# Side-chain swaps in an antibody Fv modelled against Mediator subunit 31

The target is subunit 31 of the Mediator of RNA polymerase II transcription from Kluyveromyces lactis: MSQQASTELTIEEGELPTRFEIELEFVQSLANIPYVTYLLTQLQLWQDPKFKRYLKYLEYWHEPEYAQCIVYPNSLFVLKLLNTLFEGSTVNENGVLEGCEHVPRILQTQGTQWMNEMVERWRE

The starting Fv comprises heavy-chain (HC) and light-chain (LC) variable domains: VH: QVQLVQSGAEVKKPGASVKVSCKAFGYTFPDDTYHWVRQAPGQGLEWVGWIMYFRGITNYAQKFQGRVTMTRDTSISTAYMELSRLRSDDTAVYYCARKFIPFFSEIYEDYWGQGTMVTVSS VL: DIQMTQSPSSVSASVGDRVTIACRASQSVSNRLNWYQQRPGKAPQLLIYAATNLKSGVPSRFSGSGSGTDFTLTINSLQPEDFATYYCQQRYTAPLTFGGGTKLEIK

The site is largely helical. Target residues Arg19 and Phe20 meet the HC loops, Tyr54, Tyr57 and Tyr60 lie against CDR-H3, and Glu63 and Glu65 pair with HC Lys99 and LC Arg91.

Binder residues always carry HC or LC, and unprefixed residues belong to the target. Numbering is sequential along each chain and follows no antibody scheme. Every structure and outcome here is computed, and none is measured.

## 1. HC position 52

Swapping HC methionine 52 to leucine is predicted to improve binding, and this design becomes the parent sequence. The CDR-H2 residue trades packing on Phe20 and Cys69 for Tyr66, which HC Ile101 now also reaches. A branched side chain may fit this ring better.

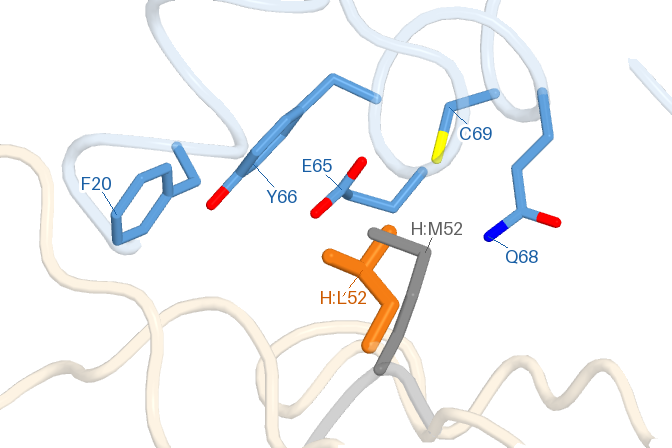
HC methionine 52 (gray) to leucine (orange), with target Phe20, Tyr66 and Cys69 in blue. Only one of the repeated predictions is pictured each time, with dashes for its possible hydrogen bonds; the text counts only contacts that most of the models share.

## 2. HC position 30

HC proline 30 to serine is predicted to be harmless but no better, so the parent sequence stays. Proline has no steady target contact, and serine only grazes Phe20.

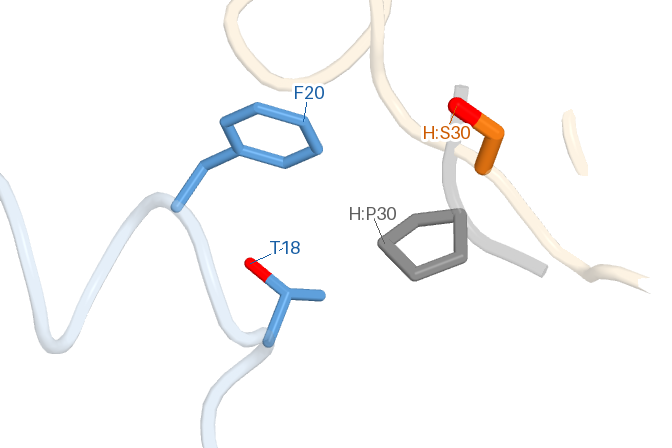
HC proline 30 to serine, with Thr18 and Phe20.

## 3. HC position 35

The calculation strongly disfavors HC histidine 35 to arginine. Histidine hydrogen-bonds to Glu65, whereas the variant has no reliable pose. Arginine's charge should suit glutamate, so its length may be the problem.

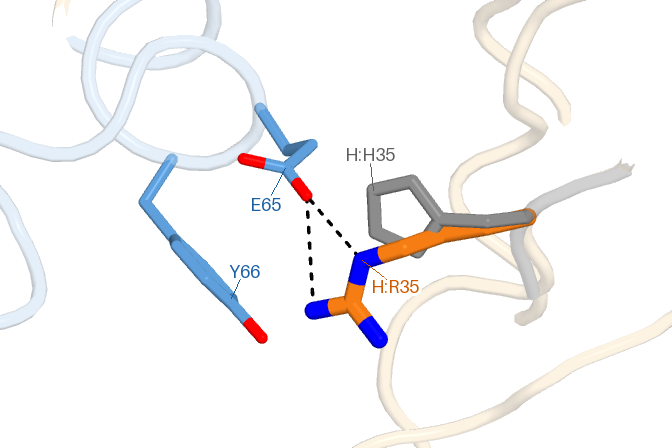
HC histidine 35 to arginine near Glu65 and Tyr66, with the old binder overlaid on the new pose.

## 4. HC positions 54 and 104, LC position 32

Together, HC phenylalanine 54 to serine, HC phenylalanine 104 to glycine and LC arginine 32 to tyrosine leave predicted binding about level and are not kept. Both phenylalanines' packing goes, as does a hydrogen bond to the His62 backbone. New packing by neighboring residues on Phe20 and Tyr57 may compensate.

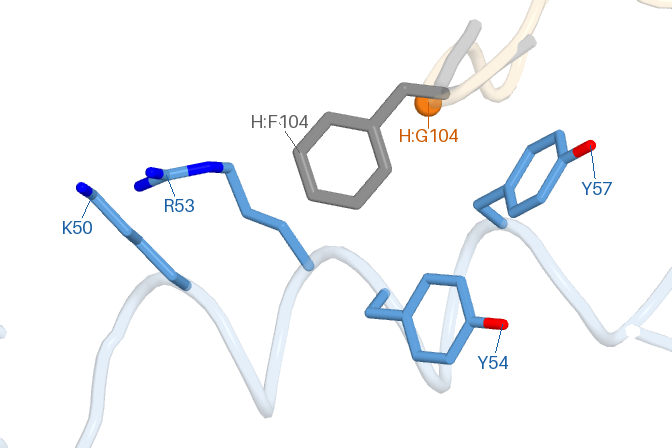
HC phenylalanine 104 to glycine, with Arg53, Tyr54 and Tyr57.

## 5. HC positions 30 and 54, LC position 94

HC proline 30 to serine, HC phenylalanine 54 to serine and LC alanine 94 to proline are jointly predicted to be slightly helpful, and all carry forward. LC Pro94 gains packing on Pro64, while HC Ser54 retains only a faint contact with Phe20. HC Asp31 adds a salt bridge to Arg19. No single swap can take the credit.

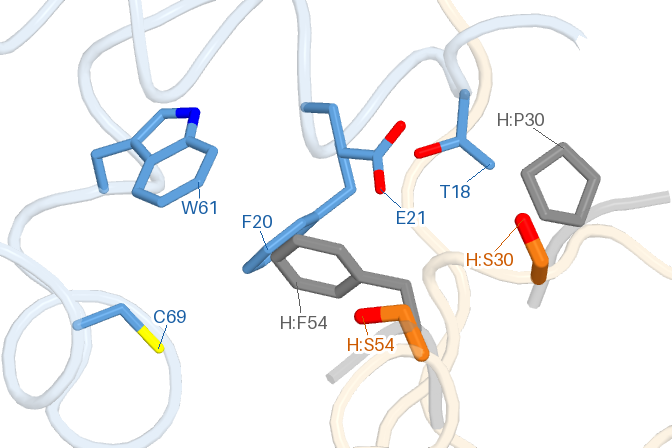
HC phenylalanine 54 and HC proline 30 to serine, with Thr18, Phe20 and Trp61.

## 6. HC position 104, LC position 32

Pairing HC phenylalanine 104 to glycine with LC arginine 32 to tyrosine is slightly disfavored by the calculation. Glycine keeps a backbone hydrogen bond to Arg53 but loses packing on Arg53 and Tyr54. Tyrosine gives up the bond to the His62 backbone.

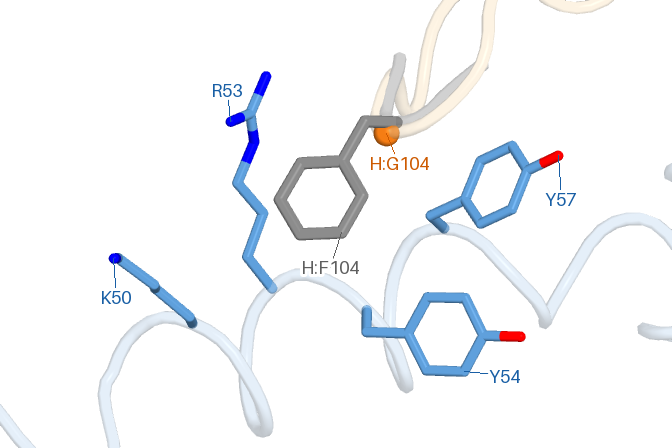
HC phenylalanine 104 to glycine, with Lys50, Arg53 and Tyr54.

## 7. HC position 55, LC position 32

HC arginine 55 to asparagine with LC arginine 32 to tyrosine is predicted to be neutral, and the parent sequence stands. The shorter asparagine scarcely reaches Phe20, while the LC residue shifts from His62 to Glu63.

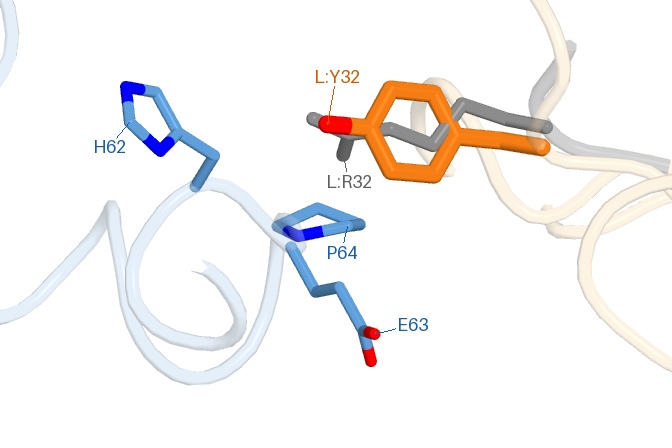
LC arginine 32 to tyrosine, with His62, Glu63 and Pro64.

## 8. HC position 31

The calculation favors HC aspartate 31 to threonine, which is adopted. In CDR-H1, the salt bridge to Arg19 gives way to a hydrogen bond plus packing, and neighboring HC Ser30 engages Thr18 and the Phe20 backbone. Threonine's hydroxyl and methyl may suit this partly polar, partly hydrophobic surface better than a carboxylate.

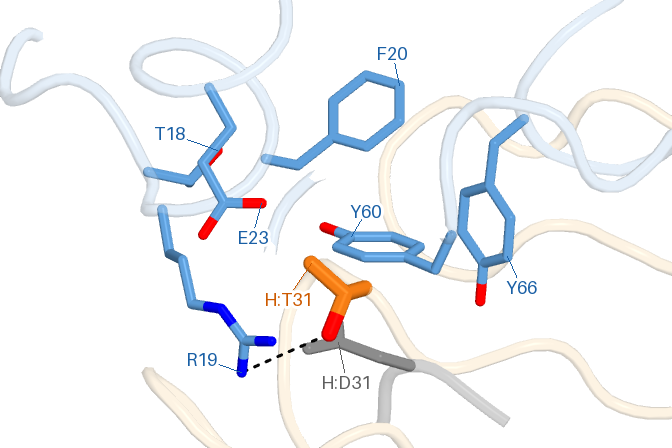
HC aspartate 31 to threonine, with Arg19, Phe20 and Tyr66.

## 9. HC position 99

Swapping HC lysine 99 to tryptophan is predicted to impair binding severely. Lysine bridges Glu63 and Glu65, and the variant cannot be placed confidently. A bulky neutral ring probably leaves these acids poorly compensated.

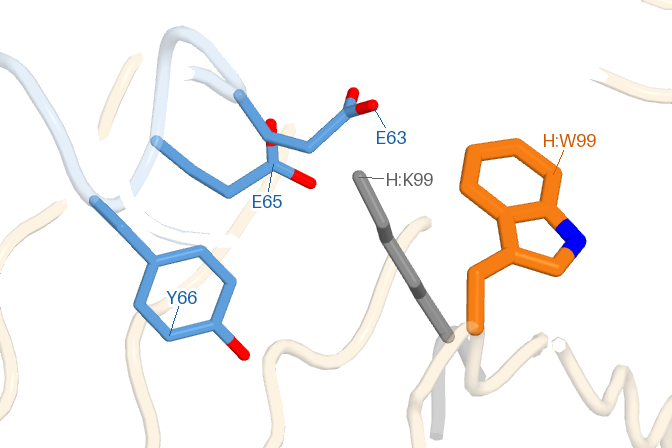
HC lysine 99 to tryptophan, with Glu63, Glu65 and Tyr66.

## 10. HC position 103

HC phenylalanine 103 to glutamate is slightly favored by the calculation and enters the parent sequence. This CDR-H3 residue still lies against Arg19, but loses Tyr57 and brings a like charge near Glu23. The contacts do not explain the gain.

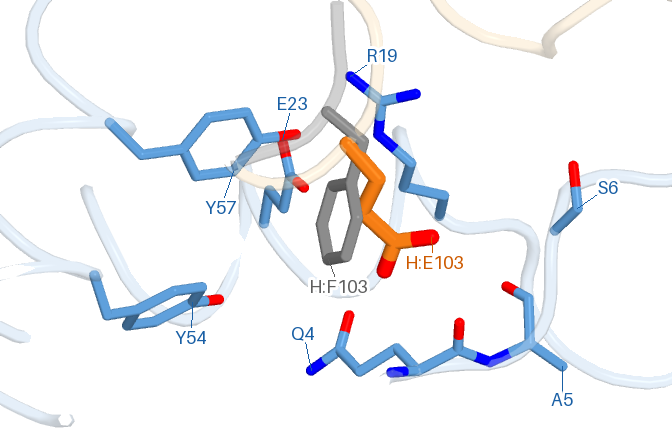
HC phenylalanine 103 to glutamate, with Arg19, Glu23 and Tyr57.

## 11. HC positions 101 and 104, LC position 32

Combining HC isoleucine 101 to proline, HC phenylalanine 104 to glycine and LC arginine 32 to tyrosine is predicted to be very harmful. Packing on Tyr66 and Tyr54 is lost, along with the salt bridge from HC Lys99 to Glu65. The latter two swaps cost little in design 6, so proline may be distorting CDR-H3, although it is not tested alone.

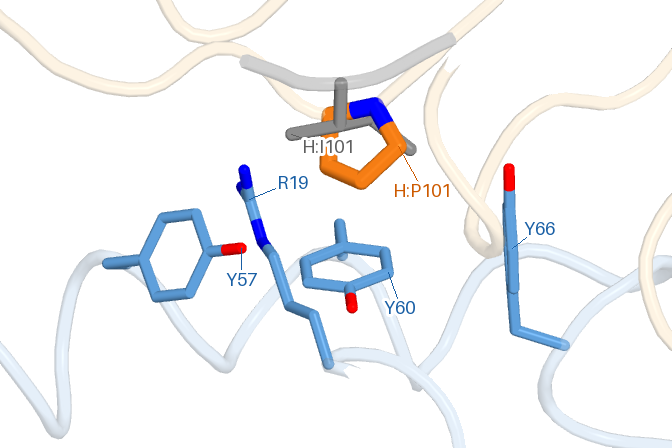
HC isoleucine 101 to proline, with Arg19, Tyr60 and Tyr66.

## 12. HC position 106

HC glutamate 106 to aspartate hardly changes predicted binding and is not kept. The shorter acid no longer rests against Lys56, suggesting that this contact contributes little.

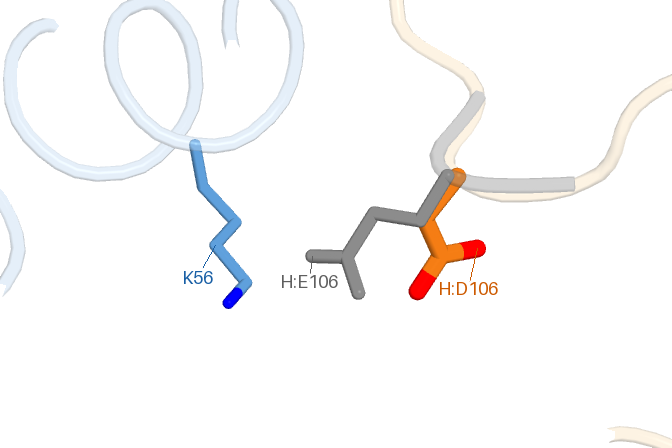
HC glutamate 106 to aspartate, with Lys56.

## 13. LC position 91

LC arginine 91 to tyrosine is strongly disfavored by the calculation. This CDR-L3 arginine forms a salt bridge with Glu65, and no dependable pose emerges with tyrosine. As in design 9, the acidic patch appears to need its positive partner.

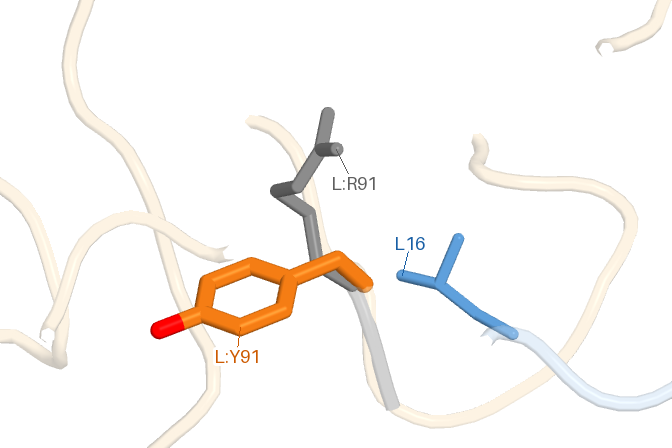
LC arginine 91 to tyrosine near Leu16, with the old binder overlaid on the new pose.

## 14. HC positions 54 and 55

HC serine 54 to tyrosine with HC arginine 55 to asparagine is predicted to impair binding slightly. Tyrosine adds packing and a hydrogen bond with Glu21, but asparagine only brushes Phe20. HC Leu52 and HC Ile101 both lose Tyr66, which may outweigh the additions.

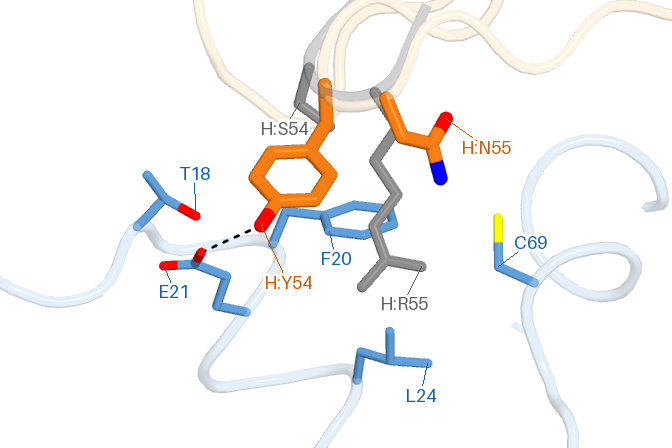
HC serine 54 to tyrosine and HC arginine 55 to asparagine, with Phe20, Glu21 and Cys69.

## 15. HC position 104

Alone, HC phenylalanine 104 to glycine is predicted to be harmless, with no gain to carry forward. Its contacts with Arg53 and Tyr54 disappear, and HC Thr31 repacks against Tyr60 and Tyr66. The ring seems dispensable here.

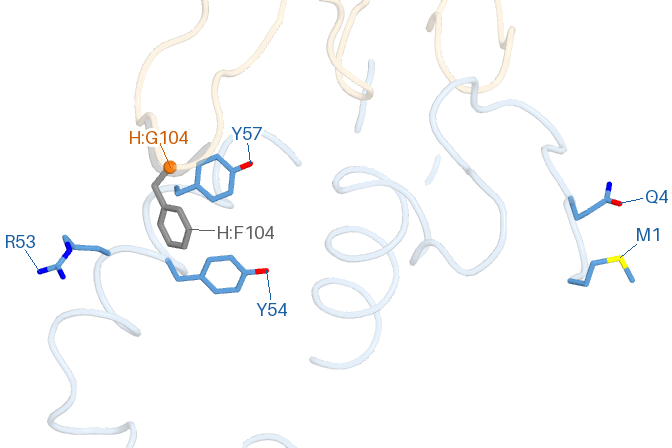
HC phenylalanine 104 to glycine, with Arg53, Tyr54 and Tyr57.

## 16. HC position 58

The calculation disfavors HC threonine 58 to asparagine. Threonine has no steady contact and asparagine merely skims Gln68, so the cost may be indirect. HC Thr33 loses its hydrogen bond to Tyr66, and HC Ile101 loses its packing there.

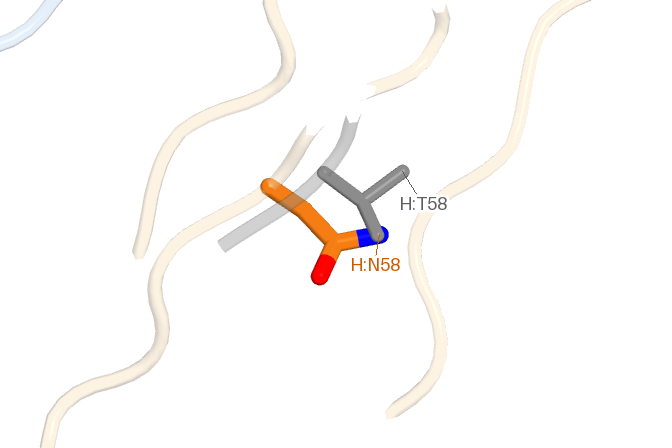
HC threonine 58 to asparagine, with no target residue close enough to draw.

## 17. HC position 57, LC position 32

HC isoleucine 57 to glycine plus LC arginine 32 to tyrosine is predicted to be harmful. The bond to the His62 backbone goes, as in milder designs, and the isoleucine has only marginal contacts to lose. Glycine might loosen CDR-H2, but its effect is not isolated.

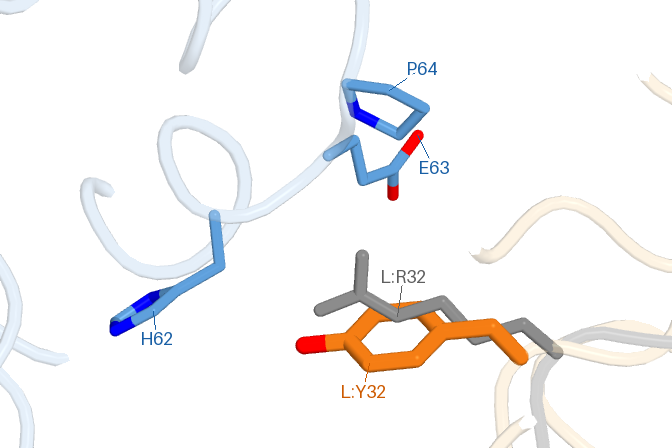
LC arginine 32 to tyrosine, with His62, Glu63 and Pro64.

## 18. HC positions 29 and 103

HC phenylalanine 29 to glutamate with HC glutamate 103 to tryptophan is predicted to improve binding, and both are kept. HC Glu29 forms a salt bridge with Arg19, where the parent sequence's phenylalanine has no steady contact. HC Trp103 spans Arg19, Tyr54 and Tyr57 and removes the like charge near Glu23. Either swap, or both, could account for the gain.

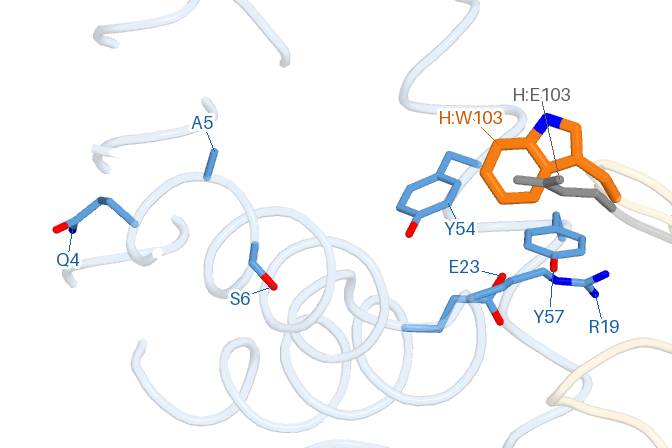
HC glutamate 103 to tryptophan, with Arg19, Glu23, Tyr54 and Tyr57.

## 19. HC positions 55 and 105, LC position 96

Swapping HC arginine 55, HC serine 105 and LC leucine 96 each to methionine is neutral in the calculation, so the parent sequence remains. Packing on Phe20 persists, and added packing on Gln3 and Pro64 brings no evident benefit.

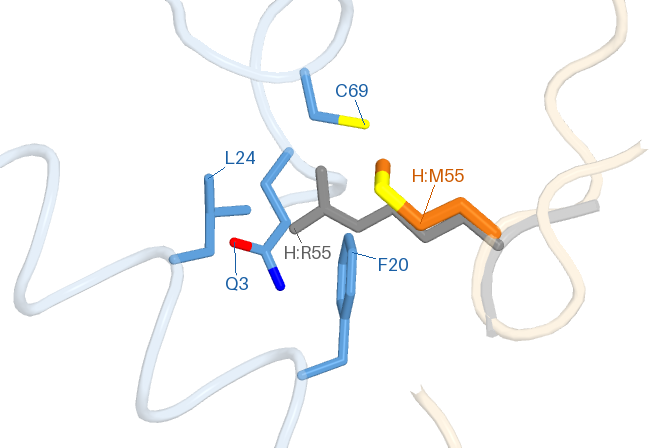
HC arginine 55 to methionine, with Gln3 and Phe20.

## The resulting Fv and the target's preferences

Design 18 is the best overall: VH: QVQLVQSGAEVKKPGASVKVSCKAFGYTESTDTYHWVRQAPGQGLEWVGWILYSRGITNYAQKFQGRVTMTRDTSISTAYMELSRLRSDDTAVYYCARKFIPWFSEIYEDYWGQGTMVTVSS VL: DIQMTQSPSSVSASVGDRVTIACRASQSVSNRLNWYQQRPGKAPQLLIYAATNLKSGVPSRFSGSGSGTDFTLTINSLQPEDFATYYCQQRYTPPLTFGGGTKLEIK

It differs from the start by HC Glu29, HC Ser30, HC Thr31, HC Leu52, HC Ser54, HC Trp103 and LC Pro94. The calculation strongly favors it over the starting Fv, with moderate confidence in the modelled interface.

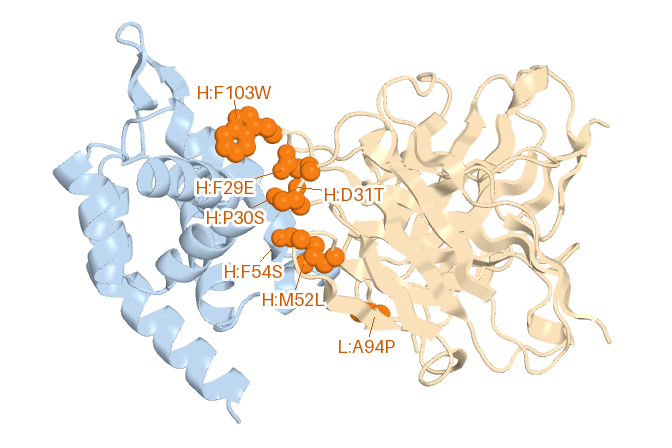
The final complex, with the target pale blue, the binder pale orange and changed side chains as orange spheres.

Above all, the predictions favor keeping the partners of Glu63 and Glu65: positive HC Lys99 and LC Arg91, and hydrogen-bonding HC His35. Around Phe20, Tyr60 and Tyr66 they favor the branched hydrophobic side chains of HC Leu52 and HC Ile101. HC Trp50 covers Pro64, Glu65 and Gln68 but is never varied. Near Arg19, they favor small, neutral HC Thr31 and the combination of acidic HC Glu29 with aromatic HC Trp103.

HC positions 30, 104 and 106 tolerate the single swaps tried. The calculation argues most strongly against aromatics at HC 99 or LC 91, arginine at HC 35 and probably proline at HC 101. It also disfavors asparagine at HC 58 and possibly glycine at HC 57, although both positions scarcely meet the target.